# Reading a minibinder's interface with a Shewanella acetyltransferase

The starting design is a 70-residue minibinder whose three helices sit against a RimJ/RimL family protein N-acetyltransferase from Shewanella. All structures and outcomes here are computed predictions, so real binding may differ.

Target sequence: MTSVSLLPWRLARLQLRQLRPDDISPFHGYRSDPRVARLQGWTPYTLSQSEAFINEQSRLVFPQAGTWQQLALALVANDKLIGDVGIWLADTFTEAEFGLSITYNAQGQRYGTEAVSGVIALLFAATPVQRIIACTDHRNTACINALSRADMTLEVSREAQYKGEICQELQFAITRQDFEQR

Starting binder: NKEAAQAKFDEFAEKMEEFRASGKSNDEFREFMRQLYEEWHEFLEENGIPPYPSEEEKERRREGRERYFQ

Backbone model:
Amino acid sequence: MTSVSLLPWRLARLQLRQLRPDDISPFHGYRSDPRVARLQGWTPYTLSQSEAFINEQSRLVFPQAGTWQQLALALVANDKLIGDVGIWLADTFTEAEFGLSITYNAQGQRYGTEAVSGVIALLFAATPVQRIIACTDHRNTACINALSRADMTLEVSREAQYKGEICQELQFAITRQDFEQR
Amino acid sequence: NKEAAQAKFDEFAEKMEEFRASGKSNDEFREFMRQLYEEWHEFLEENGIPPYPSEEEKERRREGRERYFQ
């Protein structure tokens, strides 16, 4: 499976790797934090939900089509989990979407930009997708800046529901052609 | 369309793994991958597979976000 040969996917300070049971405690730390959840599509997790999530995700082989998979976002220096990247691939491998969550105390250090750039490179290296999208709440300035710095461009603004509330969602995209011309 | 795409991806993934294991240079790998992407594009056209997900797929993607992310 190609995912094993490409993971861990190492960047300057971060790496993308498979989630594992050792990640439960740090994962729960940020997934239960309402400051992290504020502009995300998920509500704060209970410990039981965090355990179930990590146990489920640790058994998946990246990449898989037709479902969301989560990869660990960890520091290279000490392998500490600081967030995760969710990845969705179309059944026909034509398009991917990703999103990311970063623990509160690691925010504001441009880890988001590094992670976005890293996952784009990983997806184009590991799959034949022709374009990658990411969606965020229009109020999520940090995410918007990270996506823009990674050379994704805004293509659509629409009404959406996050946690049952209507919001303005921004959809950013990058094509394989644009990526290869960088 | 789904089963054919999965079979083509399994072939794609096997070729990538074999090439990566061969120890060839990054430049050779980049050219190899470019050829694979062209084969993928031709595969989609030959099989009448749209280059984008269906509206049903997009809806399942959005529903899954609420559980996993966004």
């Amino acid at each position: 499976m190609t995912s094993v040969s490409l993971l861990p996917w190492r960047l300057a300070r971060l790496q993308l790797r498979q989630l594992r049971p050792d990640d439960i405690s740090p994962f729960h730390g940020y997934r239960s934090d309402p400051r992290v959840a504020r502009l995300q599509g998920w509500t704060p997790y209970t410990l039981s939900q965090s355990e179930a999530f990590i146990n489920e995700q640790s058994r998946l082989v990246f990449p898989q089509a037709g479902t969301w998979q989560q990869l660990a976002l960890a520091l290279v220096a000490n392998d500490k989990l600081i967030g995760d990247v969710g990845i969705w691939l179309a059944d026909t491998f034509t398009e991917a979407e990703f999103g990311l969550s970063i623990t509160y105390n690691a925010q504001g250090q441009r880890y988001g930009t590094e992670a976005v750039s890293g996952v784009i490179a990983l997806l184009f290296a590991a799959t034949p997708v022709q374009r990658i999208i990411a969606c965020t709440d229009h109020r999520n300035t940090a995410c918007i800046n990270a996506l823009s710095r990674a050379d994704m461009t805004l293509e659509v603004s629409r009404e959406a529901q996050y946690k049952g509330e209507i919001c303005q969602e921004l959809q950013f995209a990058i094509t394989r052609q644009d990526f290869e011309q960088r | 369309n789904k089963e054919a795409a999965q079979a083509k991806f399994d072939e794609f993934a096997e070729k990538m793994e074999e090439f990566r294991a061969s120890g060839k240079s990054n430049d050779e790998f980049r050219e190899f991958m470019r050829q694979l992407y062209e084969e993928w594009h031709e595969f989609l056209e030959e099989n009448g597979i749209p280059p984008y997900p269906s509206e049903e797929e997009k809806e399942r993607r959005r529903e899954g976000r609420e559980r996993y992310f966004q």

Binder helices 1 and 2 gather Phe9, Phe12, Tyr37 and Trp40 around target Pro128. Helix 3 lies across target Trp68 and Trp88, pairing its arginines with nearby acidic side chains, and leads into a short tail. Each candidate is made from, and compared with, the current lead, initially this design.

## Helix 3 and the target's Pro128 loop

R61K with F69G leaves predicted binding unchanged. Binder Lys61 loses arginine's salt bridge to target Glu95 but keeps the one to Glu97 and still lies against both tryptophans, so a long cation may suffice. Binder Phe69 only grazes the target, whereas Gly69 makes a backbone hydrogen bond to target Trp42. Neither substitution is kept.

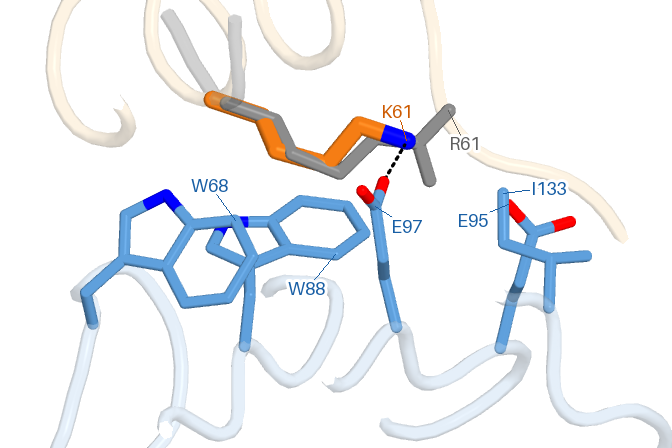
R61K near target Trp68, Trp88, Glu95 and Glu97, with the old side chain gray, the new one orange and target residues blue. Throughout, dashed lines are the polar contacts of just the one model drawn; some don't hold up in repeat predictions, and the text doesn't count them.

With F12L and M16F, the modelled interaction gets much weaker. The smaller Leu12 loses the binder ring's packing against target Thr127 and Pro128, while binder position 16 moves from target Ala126 to Leu6. Both changes withdraw from the same patch, plausibly explaining the drop.

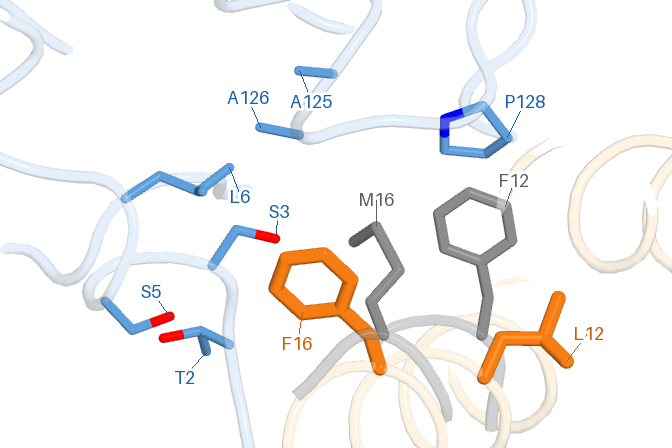
F12L and M16F with target Leu6, Ala126 and Pro128.

The candidate carrying F9W and Q70I ranks far lower. Binder Trp9 retains phenylalanine's partners and adds target Thr127, but binder Phe12 and Met16 lose their hold on target residues 126 to 128. The larger ring may crowd its neighbours away. In the tail, Ile70 replaces a loosely placed glutamine, meeting target Gly99 and bonding backbone to backbone with target Gly41.

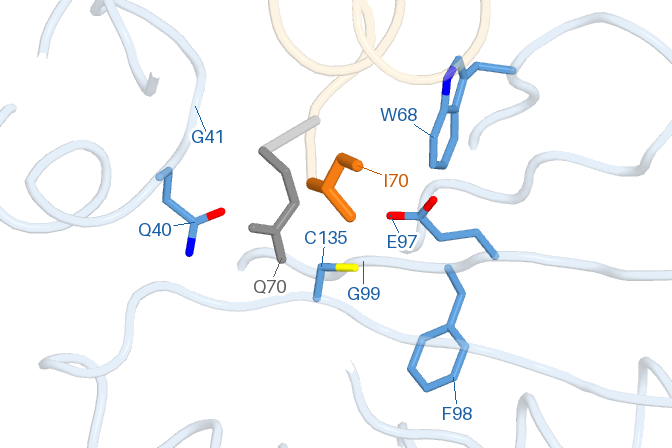
Q70I among target Gln40, Gly41 and Gly99.

Combining A5R with R65N greatly reduces predicted binding. The binder's short, neutral Asn65 gives up salt bridges to target Glu97 and Glu169 and packing against Trp68. Binder Arg5 contacts target Asp91, where alanine rested on Thr92. The whole pose also shifts, so lost charge pairing may be only part of the cause.

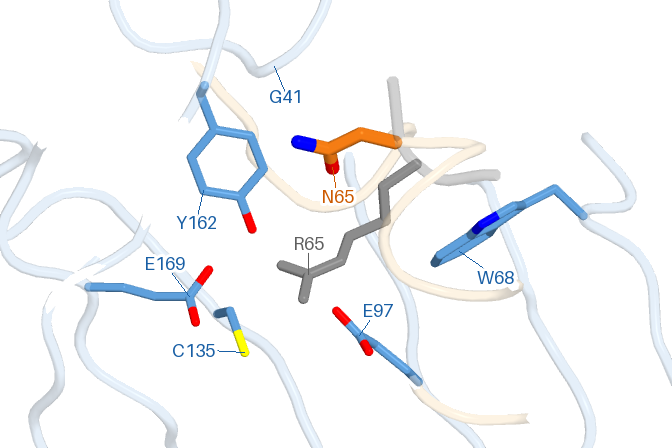
R65N with target Trp68, Glu97 and Glu169.

## Helix 2 and the tail

H41Y with F69G improves predicted binding. Binder His41 has no stable partner, but tyrosine reaches target Thr94 and Gln130 and hydrogen-bonds to the Pro128 backbone. A longer ring tipped with a hydroxyl seems suited to this partly polar surface. Binder position 69 stays in marginal contact, though its share cannot be separated. Both substitutions enter the current lead.

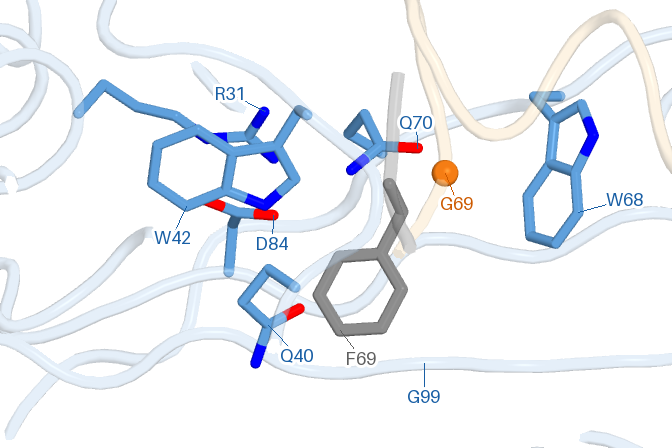
F69G near target Arg31, Trp42 and Trp68.

After R30K and Q70N, the ranking is about the same. Binder position 30 makes no lasting contact with either side chain. In the current lead, binder Gln70 bonds to the backbone of target Gly41 and rests on Gly99; the shorter asparagine trades these for target Gln40.

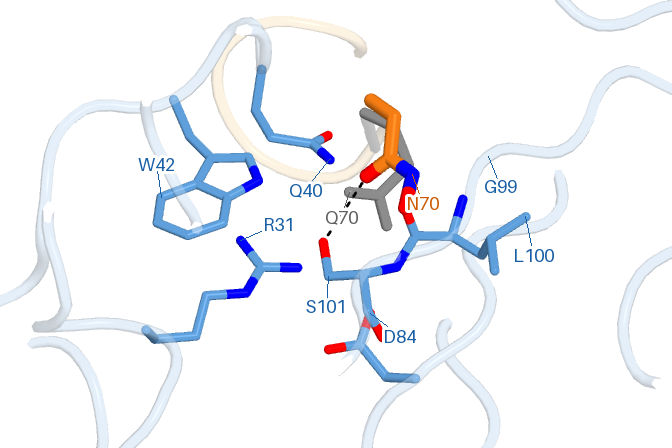
Q70N beside target Gln40, Trp42 and Gly99.

Pairing E17A with Q70N also leaves predicted binding unchanged. Binder Ala17 touches target Ser3, replacing a glutamate that is hardly engaged in the current lead. This time binder Asn70 keeps the contacts with target Gly41 and Gly99 and adds a hydrogen bond to Gln40.

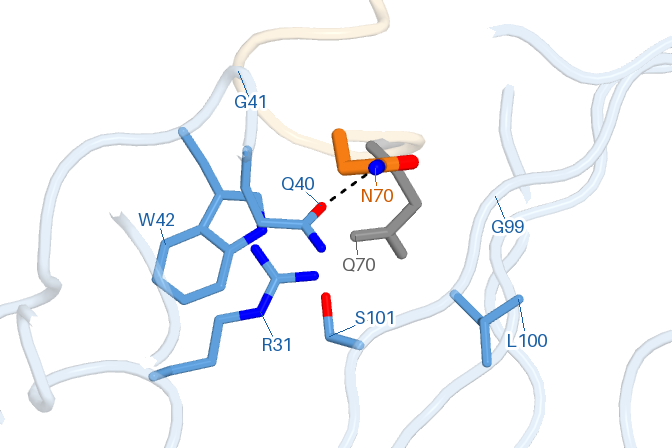
Q70N with target Gln40, Gly41 and Gly99.

R61K plus Q70N ranks level with the current lead. Binder Lys61 again loses target Glu95, while binder Asn70 adds hydrogen bonds to the target's Gln70, Asp84, Ser101 and Gly86 backbone. Such varied placements of one asparagine suggest a tail with no strongly preferred position.

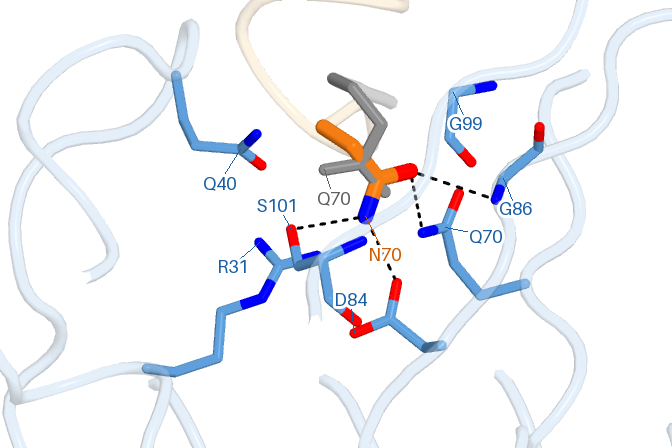
Binder substitution Q70N among the target's Gln70, Asp84, Gly86 and Ser101.

## The edges of the interface

With A13V and E66K, the modelled interaction holds steady. Binder Val13 reaches target Thr2 and Val4, which alanine does not, and binder position 66 only skims the target with either charge. Extra contact at the target's N-terminus brings no evident gain.

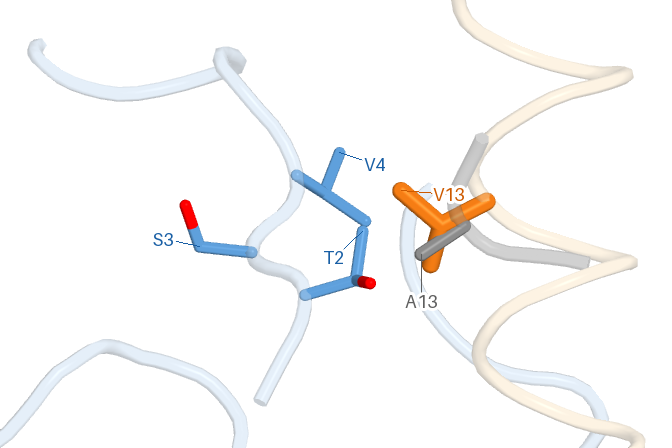
A13V beside target Thr2, Ser3 and Val4.

P50K with R67Y ranks lower. Binder position 50 remains peripheral, and position 67 keeps its backbone hydrogen bond to target Tyr45. The contacts do not explain this decline.

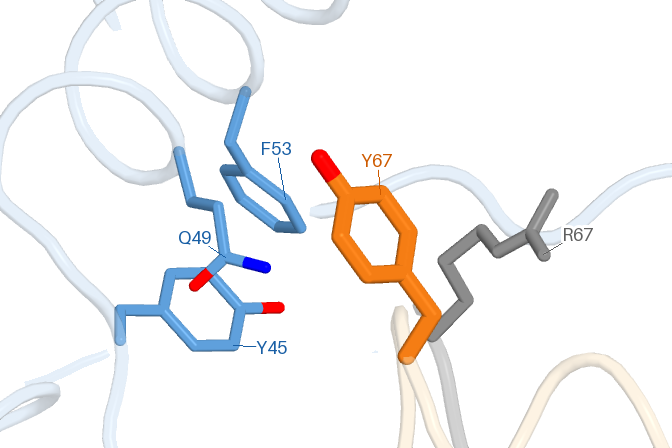
R67Y near target Tyr45, Gln49 and Phe53.

R20K and L44M together reduce predicted binding. Binder Lys20 stays against target Leu6 and adds a bond to the Ser5 backbone, while binder position 44 remains marginal. The cost may lie elsewhere: binder Met16, Trp40 and Tyr41 lose contacts with target Ala126, Thr92 and Thr94, respectively.

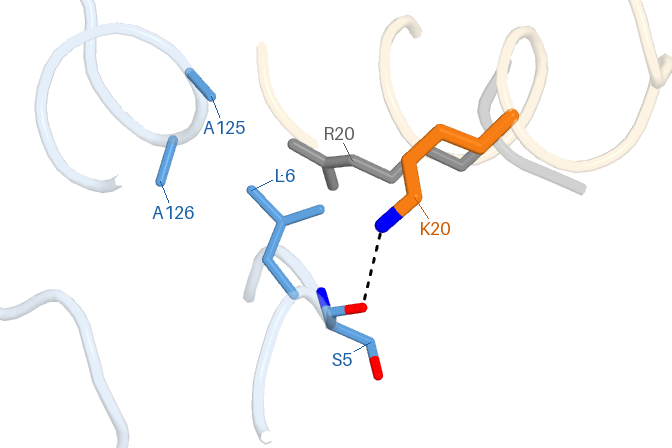
R20K with target Ser5, Leu6 and Ala126.

## The aromatic cluster and the acidic patch

Y37R with R61K leaves predicted binding unchanged. Like tyrosine, binder Arg37 lies against target Arg176, and it adds Pro128 packing and a salt bridge to Glu180. These gains may offset repulsion between the arginines. Binder Lys61 again retains its bridge to target Glu97 but not Glu95.

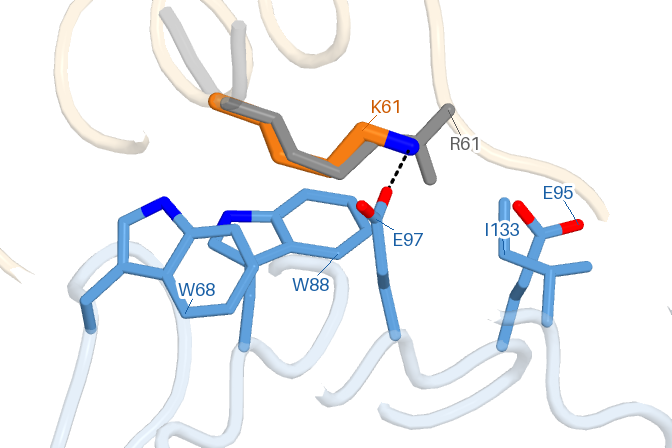
R61K among target Trp68, Trp88, Glu95 and Glu97.

With W40F and Q70N, the modelled interaction gets stronger. Binder Phe40 keeps target Pro128 but gives up Phe93 and the bond to Thr92, and binder Asn70 loosens the tail's contacts. Meanwhile, binder Phe9 and Phe12 gain target Thr127, and binder Tyr41 gains packing on target Pro128. A smaller ring may let the cluster settle closer, although W40F is never tested alone. This candidate becomes the current lead.

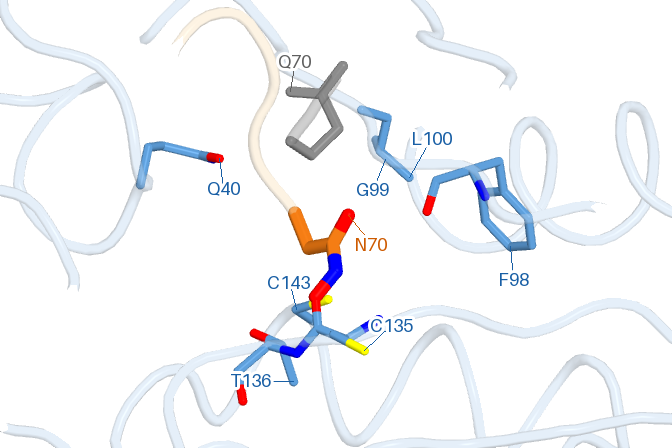
Q70N near target Gln40, Gly99 and Leu100, with the old binder laid onto the new pose.

The Y52G and R61K candidate ranks lower. Binder Lys61 shows its familiar loss of target Glu95, and binder position 52 scarcely meets the target before or after. Binder Pro51 loses its backbone bond to target Gln130, so glycine may make this connecting loop too flexible.

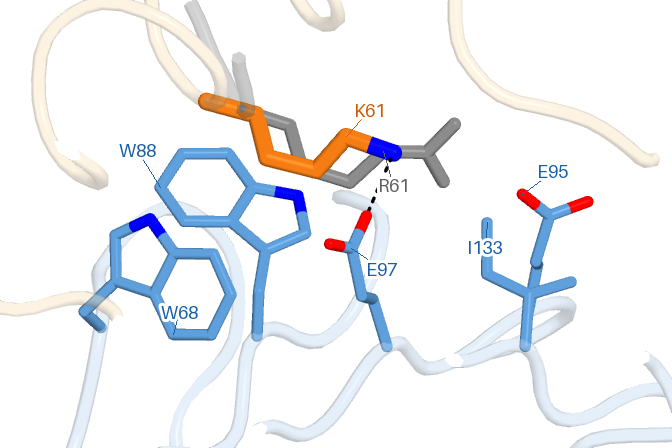
R61K with target Trp68, Trp88, Glu95 and Glu97.

Y41W plus E57S sharply reduces predicted binding. Binder Trp41 still bonds to target Pro128 but loses tyrosine's Thr94 packing and its bond to the Gln130 backbone. Binder Ser57 exchanges packing on target Trp88 for a backbone hydrogen bond and removes a like-charge pairing with target Asp91. Binder Phe12 also leaves the Pro128 loop, perhaps another sign of crowding, though either substitution could be responsible.

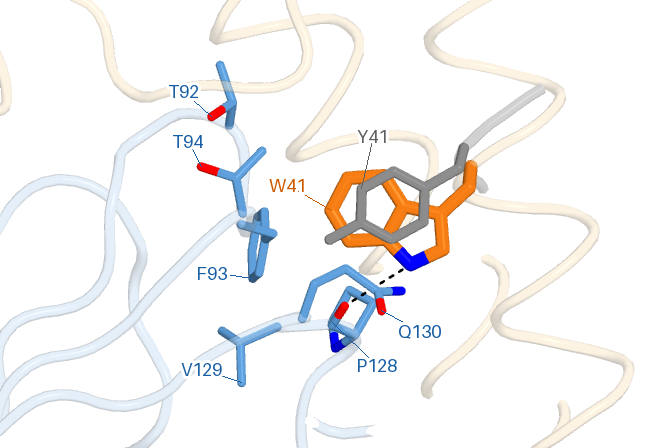
Y41W beside target Thr94, Pro128 and Gln130.

Y37F with R61A makes the modelled interaction much weaker. Binder Phe37 retains tyrosine's packing and adds target Thr127. Binder Ala61 keeps its backbone bond to target Trp68, but loses the packing there and the salt bridges to Glu95 and Glu97. Since lysine is often tolerated, losing both reach and charge is a plausible cause, though not an isolated one.

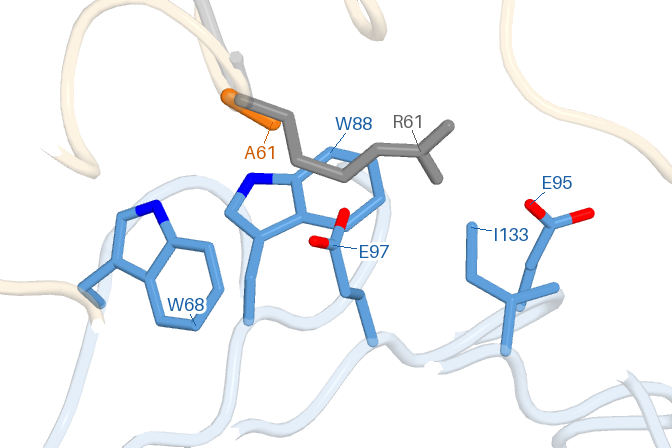
R61A among target Trp68, Trp88, Glu95 and Glu97.

F9Y with L44T ranks lower. Binder Tyr9 gains a hydrogen bond to the target's Ala126 backbone but loses Thr127 packing, while binder position 44 stays peripheral. Binder Tyr37 and Tyr41 also lose contacts around target Pro128, suggesting that the new bond does not repay a disturbed cluster.

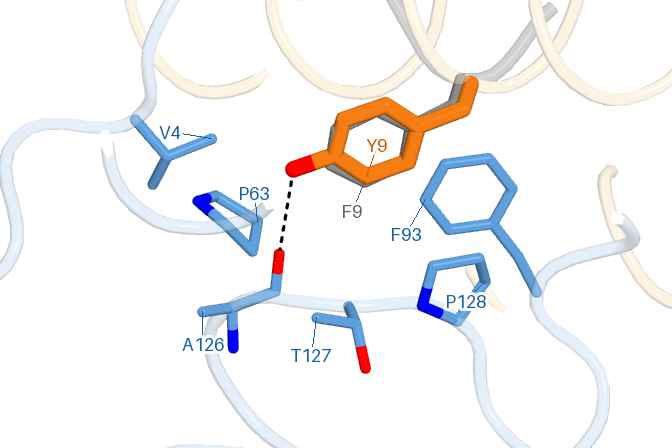
F9Y with target Pro63, Phe93, Ala126 and Pro128.

## The interface as a whole

The best design carries W40F, H41Y, F69G and Q70N. It ranks higher than the start, and its interface is predicted with confidence.

Final binder: NKEAAQAKFDEFAEKMEEFRASGKSNDEFREFMRQLYEEFYEFLEENGIPPYPSEEEKERRREGRERYGN

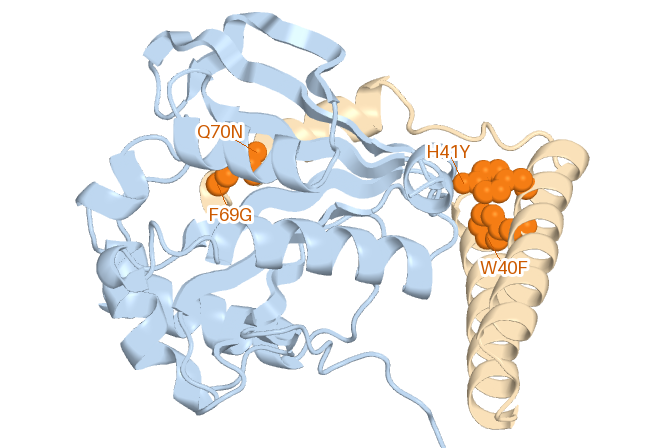
The final complex, with the target pale blue, the binder pale orange and side chains that differ from the start as orange spheres.

Around target Pro128, the predictions favor closely fitted binder aromatics: phenylalanine at 9, 12 and 40, and tyrosine at 41 to combine packing with hydrogen bonds to the target backbone. Binder position 37 appears more permissive, accepting tyrosine or arginine. At the target's tryptophans and glutamates, they favor long, positive side chains at binder 61 and 65, with arginine at both in the best design and lysine usually tolerated at 61.

Because substitutions come in pairs, advice on single positions is inferred. The predictions argue against tryptophan at binder 9 or 41, short neutral residues at 61 or 65, and glycine at 52. Above all, they favor keeping binder Phe12 against target Pro128, since every candidate that loses this contact ranks far lower, while extra contacts at the binder's tail or the target's N-terminus bring no consistent benefit.